Scientist: The target is a SAM domain-containing protein from Patellogastropoda: MNTNVAKADRKANIPDCLYWSCEEVADWIEELGFSKYRDCFLNNFIDGKKLITVTSSALPNMGVSDFTHIKIITAAVRELLDIPLEDSLEFSCYRNPRLLYLQLKSKTGYTYDHMTYNAFKIQNARFLKP

The starting nanobody, numbered sequentially along its chain, is: QVQLQESGGGLVQPGGSLRLSCAASGSLSDFFNTGWYRQPPGKQREWVATITRSGDTIYADSVKGRFAISRDNAKNTVYLQMNDLKPEDTAVYYCNARRGSDTSWGQGTQVTVSS

This is the structural model for those sequences.
């Protein structure tokens, strides 16, 4: 866990939840009203970086099959990650550097763990301009 | 570091209604979830209802159709409207709110449903 990376990203308005542990994510799912899914999230190793992968197609594979619960959980994940309600419109029109960064941080590896949002933007500036 | 304060508890007869309030010292629009929990006498604290940042509401099965959670962002207050109260609803009611990794809790307000 890189506390320096987390501090830098907080200054860049990246949500704190990105750096939640599996236990903190599990606590959040309980507080949302879904204590029955706590072990589901723990057993699938869902930490803050993996939250973006918690989609309507992924949740059934994790053992969450109730469609109403899936709808609520996926909406709550979008709120935690501060992904706009019109994220498909944003994705289709322009490369969203924040969304691309969150997708990058969901990957496993030394390079991804040590990347900050500001470093990501600098290193990818040419590809983020239309 | 937000302070939460519940109010509106009291003694009520079965079938009665109460409205609980949870006033926040800071902006509730900064919180991801705001919710109500209750602790019945001699039992563990249990979840009652949650309102998300976008306004979606979620209820425990035991209170669905009887309780309604709502939020007034201008007043930084969350409400729990409790209708058709039953003796098993007797508890200390707590509000909570999560900002980032931190969850703030109020001190609680007593609700007693007794004939």

Colleague: All the structures and binding outcomes here are computed predictions, not measurements.

Scientist: Suppose the starting nanobody acquires N33R and T103G. Which way does binding move?

Colleague: Downward, the prediction says. N33 in CDR1 only grazes target L32, and T103 in CDR3 has no steady partner. The variant cannot be placed reliably, so contacts don't explain the decline. The starting design remains our reference.

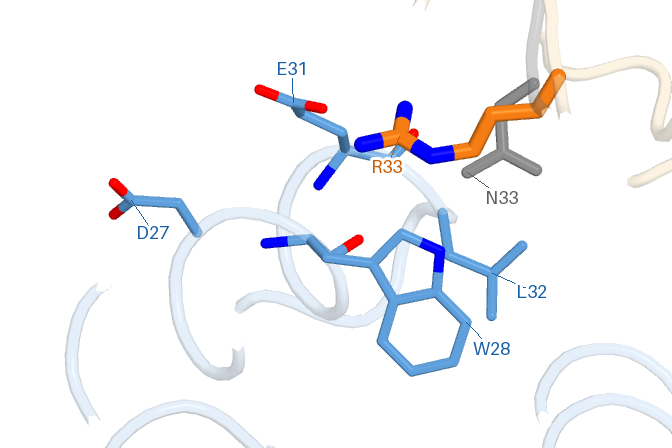
N33R near target D27, W28, E31 and L32, with the variant laid onto the earlier pose, the old side chain gray, the new one orange and target residues blue. Dashes in these pictures mark polar contacts in a single prediction; the text counts only contacts that most of the models share.

Scientist: Does a variant with S54Y and R98Y gain or lose affinity?

Colleague: It loses a great deal of predicted affinity. S54 in CDR2 has no steady contact, but R98 in CDR3 forms a salt bridge with target E31. Tyrosine cannot supply that positive charge, a plausible cause, though the swaps come together and the new pose is uncertain.

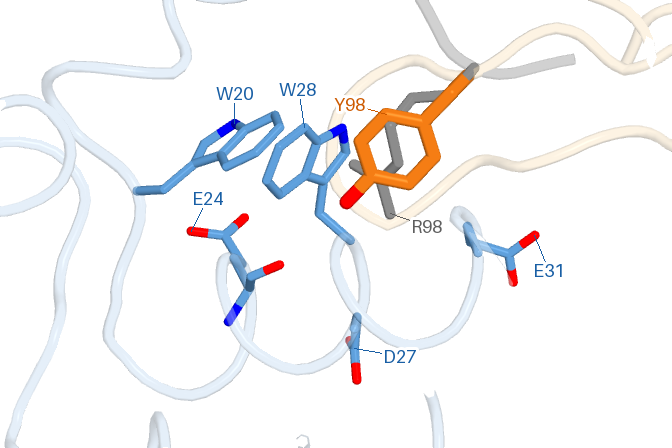
R98Y with target W20, E24, D27, W28 and E31.

Scientist: If we introduce D56Y and R99K, should the binder improve?

Colleague: Yes, improvement is expected. D56 in CDR2 has no lasting contact, whereas Y56 rests against A75 on a target helix. Position 99 in CDR3 stays unengaged either way. An aromatic ring covering a small nonpolar side chain seems the likely benefit, but neither swap is tested alone. Both enter the reference.

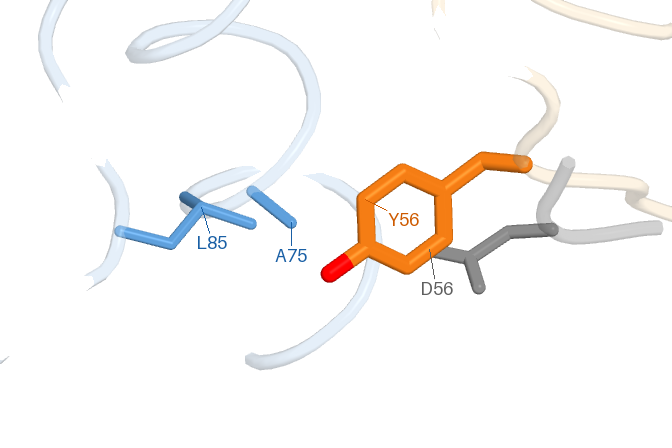
D56Y with target A75 and L85.

Scientist: Where does binding go if that reference takes on T52S and S101Y?

Colleague: Sharply downward, as modelled. T52 in CDR2 brushes target L32 and E79, while S101 in CDR3 brushes target W20. One swap removes a methyl group and the other adds a bulky ring, but no dependable pose emerges to show which matters.

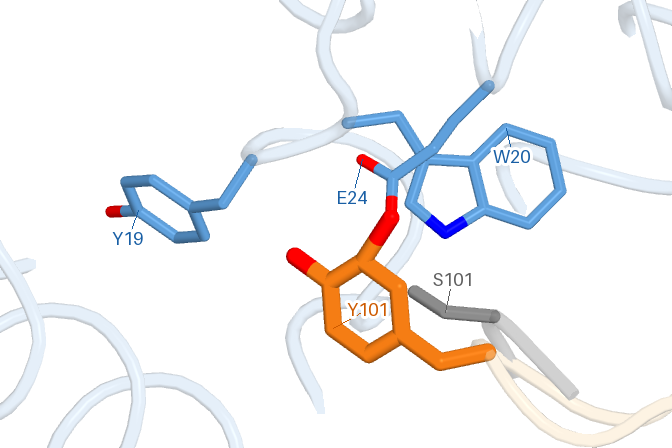
S101Y with target Y19, W20 and E24.

Scientist: Tell me whether R53L alone gains or loses affinity.

Colleague: It is predicted to lose heavily. R53 in CDR2 lies against target E79 and hydrogen-bonds to it through the backbone. The leucine variant has no trustworthy pose. Perhaps this reference depends on a positive charge near that glutamate, although no salt bridge is seen between them.

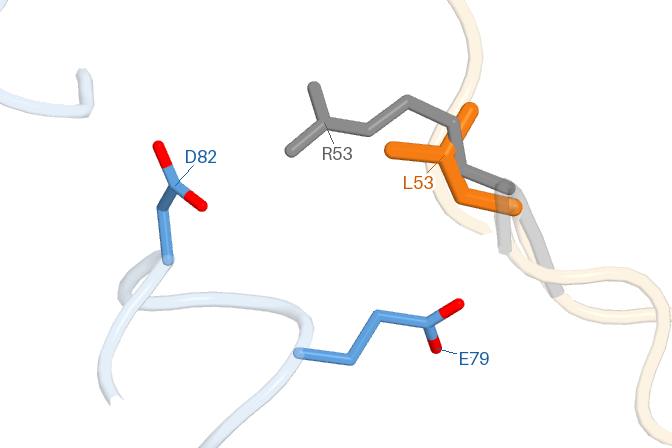
R53L with target E79 and D82.

Scientist: Should we expect an improvement from S54D?

Colleague: No, expect a large decline. In this reference, S54 sits against target E79 and hydrogen-bonds to it through both backbone and side chain. The variant's placement is unclear, but I infer that aspartate removes a hydroxyl donor and brings two negative charges together.

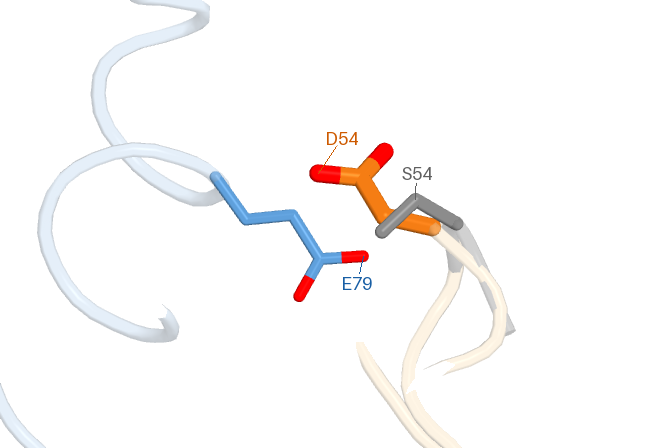
S54D beside target E79, with the variant laid onto the earlier pose.

Scientist: If the reference acquires N33L, which direction does binding take?

Colleague: Upward, by the prediction. N33 only skims target W28, E31 and L32, while leucine packs against all three. Binder Y56 also gains contact with target K71. The tryptophan and leucine on that target helix offer a nonpolar patch, which probably suits leucine better than a polar amide. N33L is carried forward.

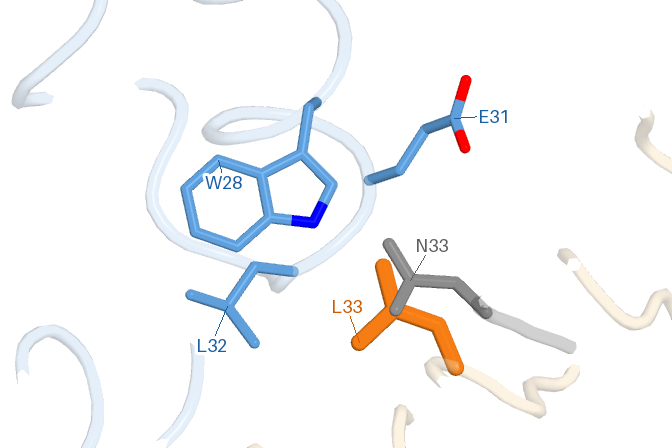
N33L with target W28, E31 and L32.

Scientist: Does L33Y then gain or lose affinity?

Colleague: It loses predicted affinity. Tyrosine keeps target W28 and L32 but gives up E31. Binder R98 stops packing against target W20 and E31, binder T50 moves its hydrogen bond from the backbone of target E31 to that of L32, and binder I58 picks up L32. The larger ring seems to unsettle its neighbors, and leucine stays.

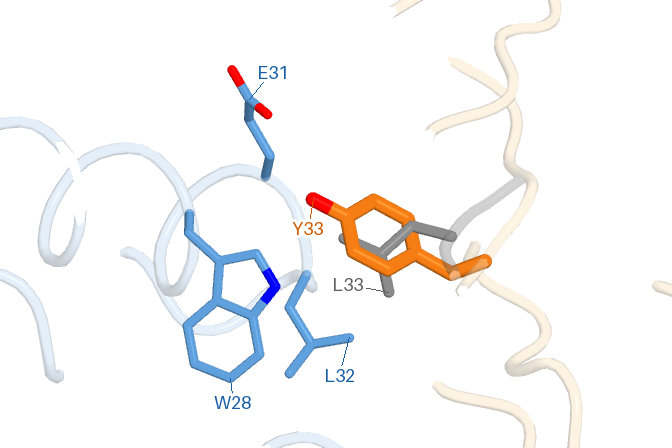
L33Y with target W28, E31 and L32.

Scientist: Would T52Y with R53N improve the binder?

Colleague: No, expect no meaningful change. Where T52 makes only glancing contact, Y52 packs against target L32, F34 and I72 and hydrogen-bonds to the L32 backbone. N53 loses arginine's faint touch on target E79. The pose shifts: binder F32 trades target L80 for L32, I72 and A75, while binder L33 and W47 release target E31 and G33, respectively. Gains and losses apparently cancel, and the reference stands.

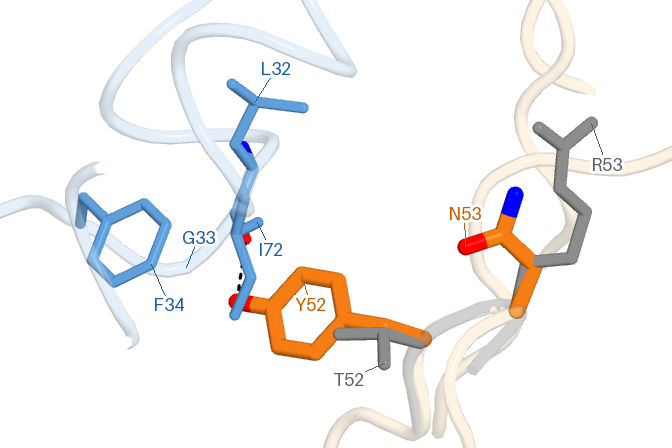
T52Y and R53N with target L32, G33, F34 and I72, the old binder laid onto the new pose.

Scientist: Imagine adding L33K and T52Q. Which way does binding move?

Colleague: Far downward in the prediction, with no reliable pose. Lysine puts a charge where L33 covers target W28, E31 and L32, and glutamine lengthens a side chain that hardly reaches target L32 and E79. Losing the nonpolar fit at 33 could explain it, but the swaps aren't separated.

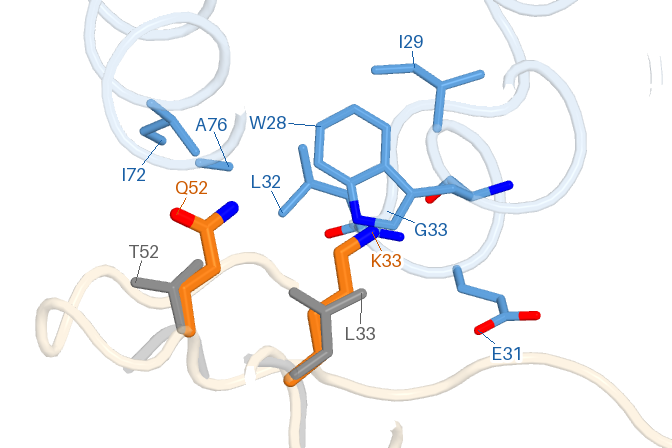
L33K and T52Q with target W28, I29, E31, L32, G33, I72 and A76, the variant laid onto the earlier pose.

Scientist: Is affinity gained or lost with T50L and R53S?

Colleague: Much of the computed affinity is lost. T50 in CDR2 hydrogen-bonds to the backbone of target E31 and leans on L32, while binder R53 just grazes target E79. Leucine has no hydroxyl for that bond, which may be the cost, though this double variant cannot be positioned with confidence.

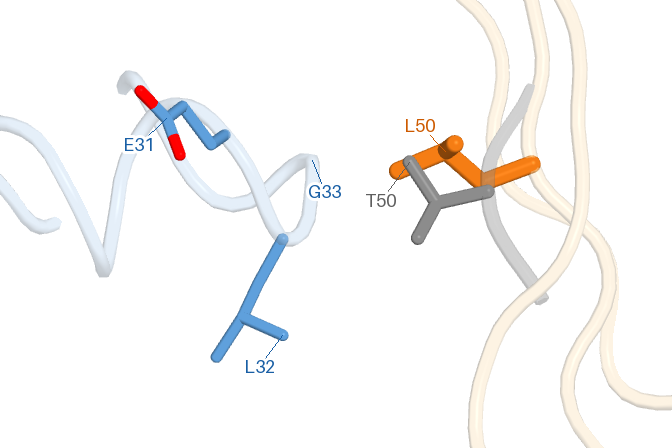
T50L with target E31, L32 and G33.

Scientist: If we introduce I58V and T103K, should we expect better binding?

Colleague: Yes, a gain is predicted. In CDR2, V58 keeps isoleucine's contacts with target F34 and I72 and adds G33. K103 turns threonine's faint touch on target E31 into a salt bridge. Elsewhere, binder S101 gains a hydrogen bond to target D16, and binder R98 loses its packing against E31. Charge pairing and a closer fit may both contribute, and both swaps join the reference.

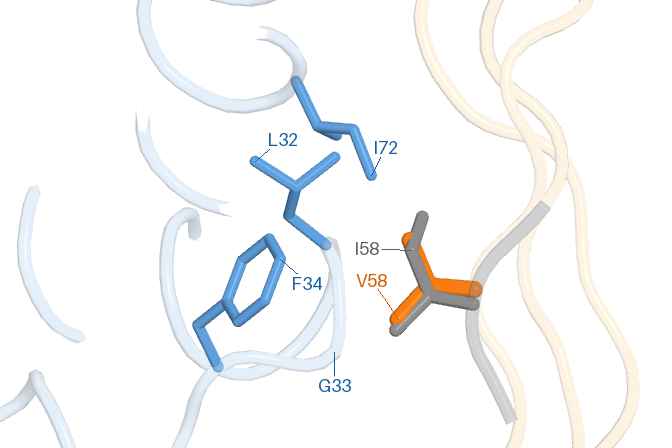
I58V with target L32, G33, F34 and I72.

Scientist: What direction does binding take with F32A and L33K?

Colleague: Steeply downward, as computed. F32 in CDR1 contacts target E79 and L80, and alanine keeps only L80. K33 forms a salt bridge with target E31 and retains L32, but loses W28. Binder R53 gains packing against target E79 and a salt bridge to D82, and binder R98 reaches target W28. The new charge pairs seemingly cannot replace the lost CDR1 packing.

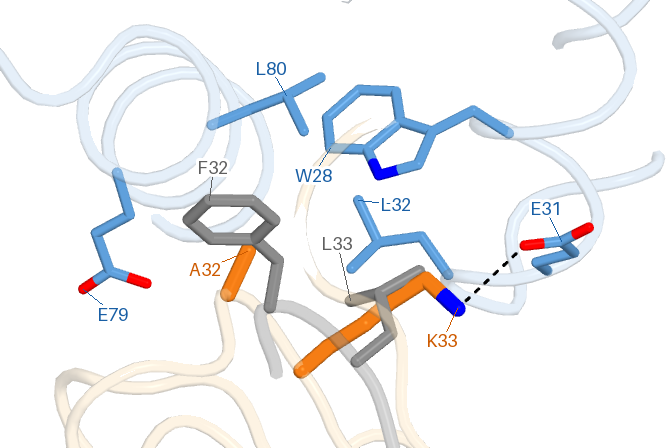
L33K and F32A with target W28, E31, L32, E79 and L80.

Scientist: Tell me whether the variant with F32Q and R53L gains or loses affinity.

Colleague: It gains predicted affinity and becomes the reference. Q32 retains target E79 and L80, so those contacts need no aromatic ring. L53 keeps the backbone hydrogen bond to target E79 and adds packing against it. R53L alone does badly in the earlier reference, so its effect appears to depend on its surroundings, whether Q32 or the swaps adopted in between.

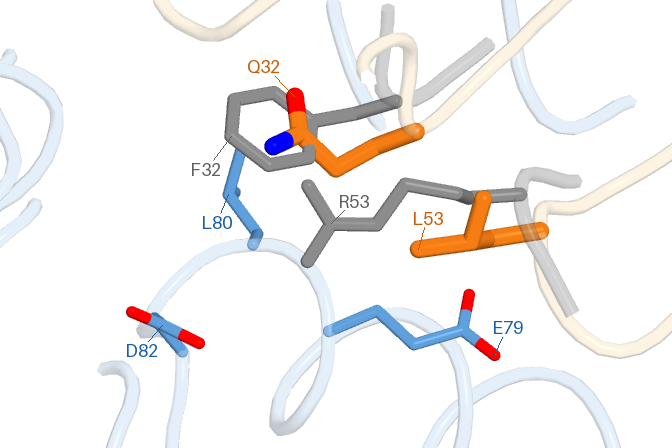
F32Q and R53L with target E79, L80 and D82.

Scientist: Should L33W with S101W improve the binder?

Colleague: No, expect a steep decline. W33 holds target W28 and E31 but loses L32. S101 hydrogen-bonds to target D16 and W20; tryptophan exchanges those bonds for one to E24 and spreads over target M1, D16, Y19, W20 and E24. Broader contact apparently doesn't make up for the fit of the smaller residues.

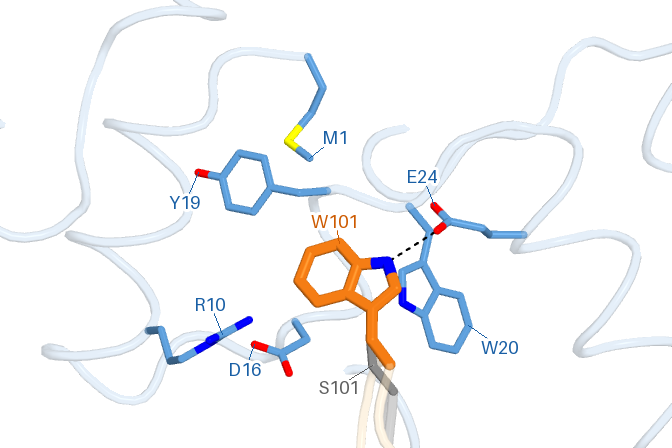
S101W with target M1, R10, D16, Y19, W20 and E24.

Scientist: Suppose the reference acquires T52V and K103R. Where does binding go?

Colleague: Probably nowhere; the prediction stays flat. V52 rests against target E79, which threonine only brushes, and R103 preserves the salt bridge with target E31 while adding some packing. These swaps conserve shape and charge, respectively, which may be why they are tolerated. Neither is adopted.

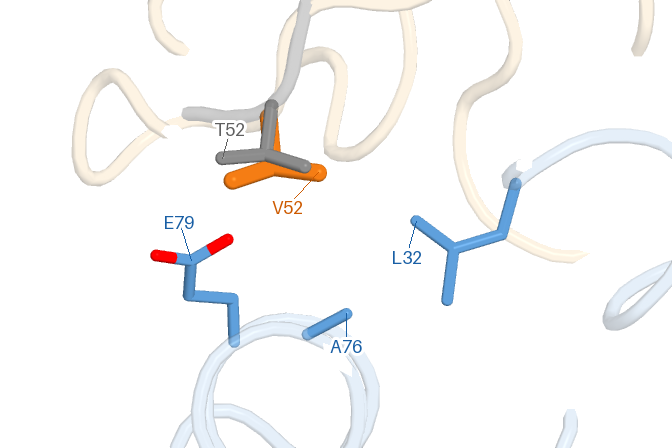
T52V with target L32, A76 and E79.

Scientist: Do L33Q and G100P together gain or lose affinity?

Colleague: They lose modelled affinity. Q33 keeps target W28 and L32, even hydrogen-bonding to W28, but drops E31. In CDR3, G100 skims target D16, W20 and L80, whereas proline packs against target D16, C17 and L80 and makes a backbone hydrogen bond to W20. Binder R98 gains target W20, but binder S101 loses its hydrogen bonds to D16 and W20, merely resting on D16. Proline's rigidity may reshape the loop, though Q33 could share the blame.

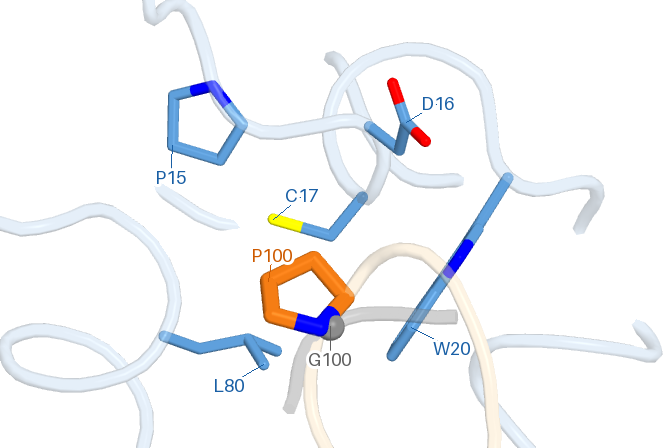
G100P with target P15, D16, C17, W20 and L80.

Scientist: If we introduce T50S and S101T, should the binder improve?

Colleague: No, a decline is expected. S50 preserves the bond to the target's E31 backbone and the contact with L32. T101 still bonds to target W20 but no longer to D16, and binder L33 slips off target W28. Even methyl-sized changes seem able to disturb this fit, though neither is isolated.

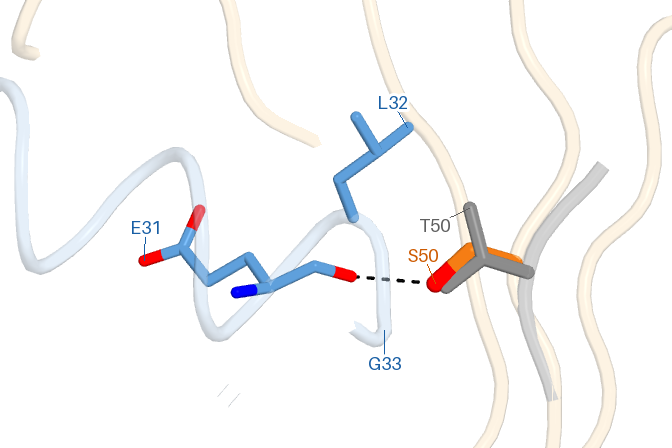
T50S with target E31, L32 and G33.

Scientist: Which design comes out best overall?

Colleague: The reference carrying F32Q, N33L, R53L, D56Y, I58V, R99K and T103K. It has a confidently modelled interface and is predicted to bind far better than the start: QVQLQESGGGLVQPGGSLRLSCAASGSLSDFQLTGWYRQPPGKQREWVATITLSGYTVYADSVKGRFAISRDNAKNTVYLQMNDLKPEDTAVYYCNARKGSDKSWGQGTQVTVSS

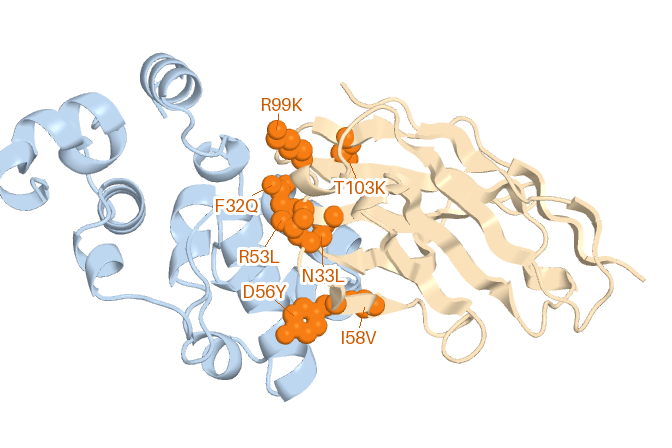
The whole final complex, with the target pale blue, the binder pale orange and side chains that differ from the start as orange spheres.

Scientist: So what does this target want from a binder?

Colleague: The predictions favor a medium-sized nonpolar side chain at binder position 33, with leucine covering target W28, E31 and L32. Around it, they favor positive charges at 98 and 103 to pair with target E31, and threonine at 50 to bond to that residue's backbone. Binder W47, in the framework, and V58 together cover target G33, F34 and I72, while an aromatic Y56 lies on target I72 and A75.

Small hydroxyl side chains are favored at binder 54, facing target E79, and 101, facing target D16 and W20. Binder Q32 and L53 also pack around E79, but are supported only as a pair. Position 52 accepts valine or tyrosine in the combinations tried.

The predictions argue most directly against aspartate at 54 and tyrosine at 33. Paired swaps also caution against charged, polar or oversized residues at 33, removing the charge at 98, replacing T50, stiffening G100 and enlarging S101. Extra contacts tend not to improve predicted binding when they displace this packing and these hydrogen bonds.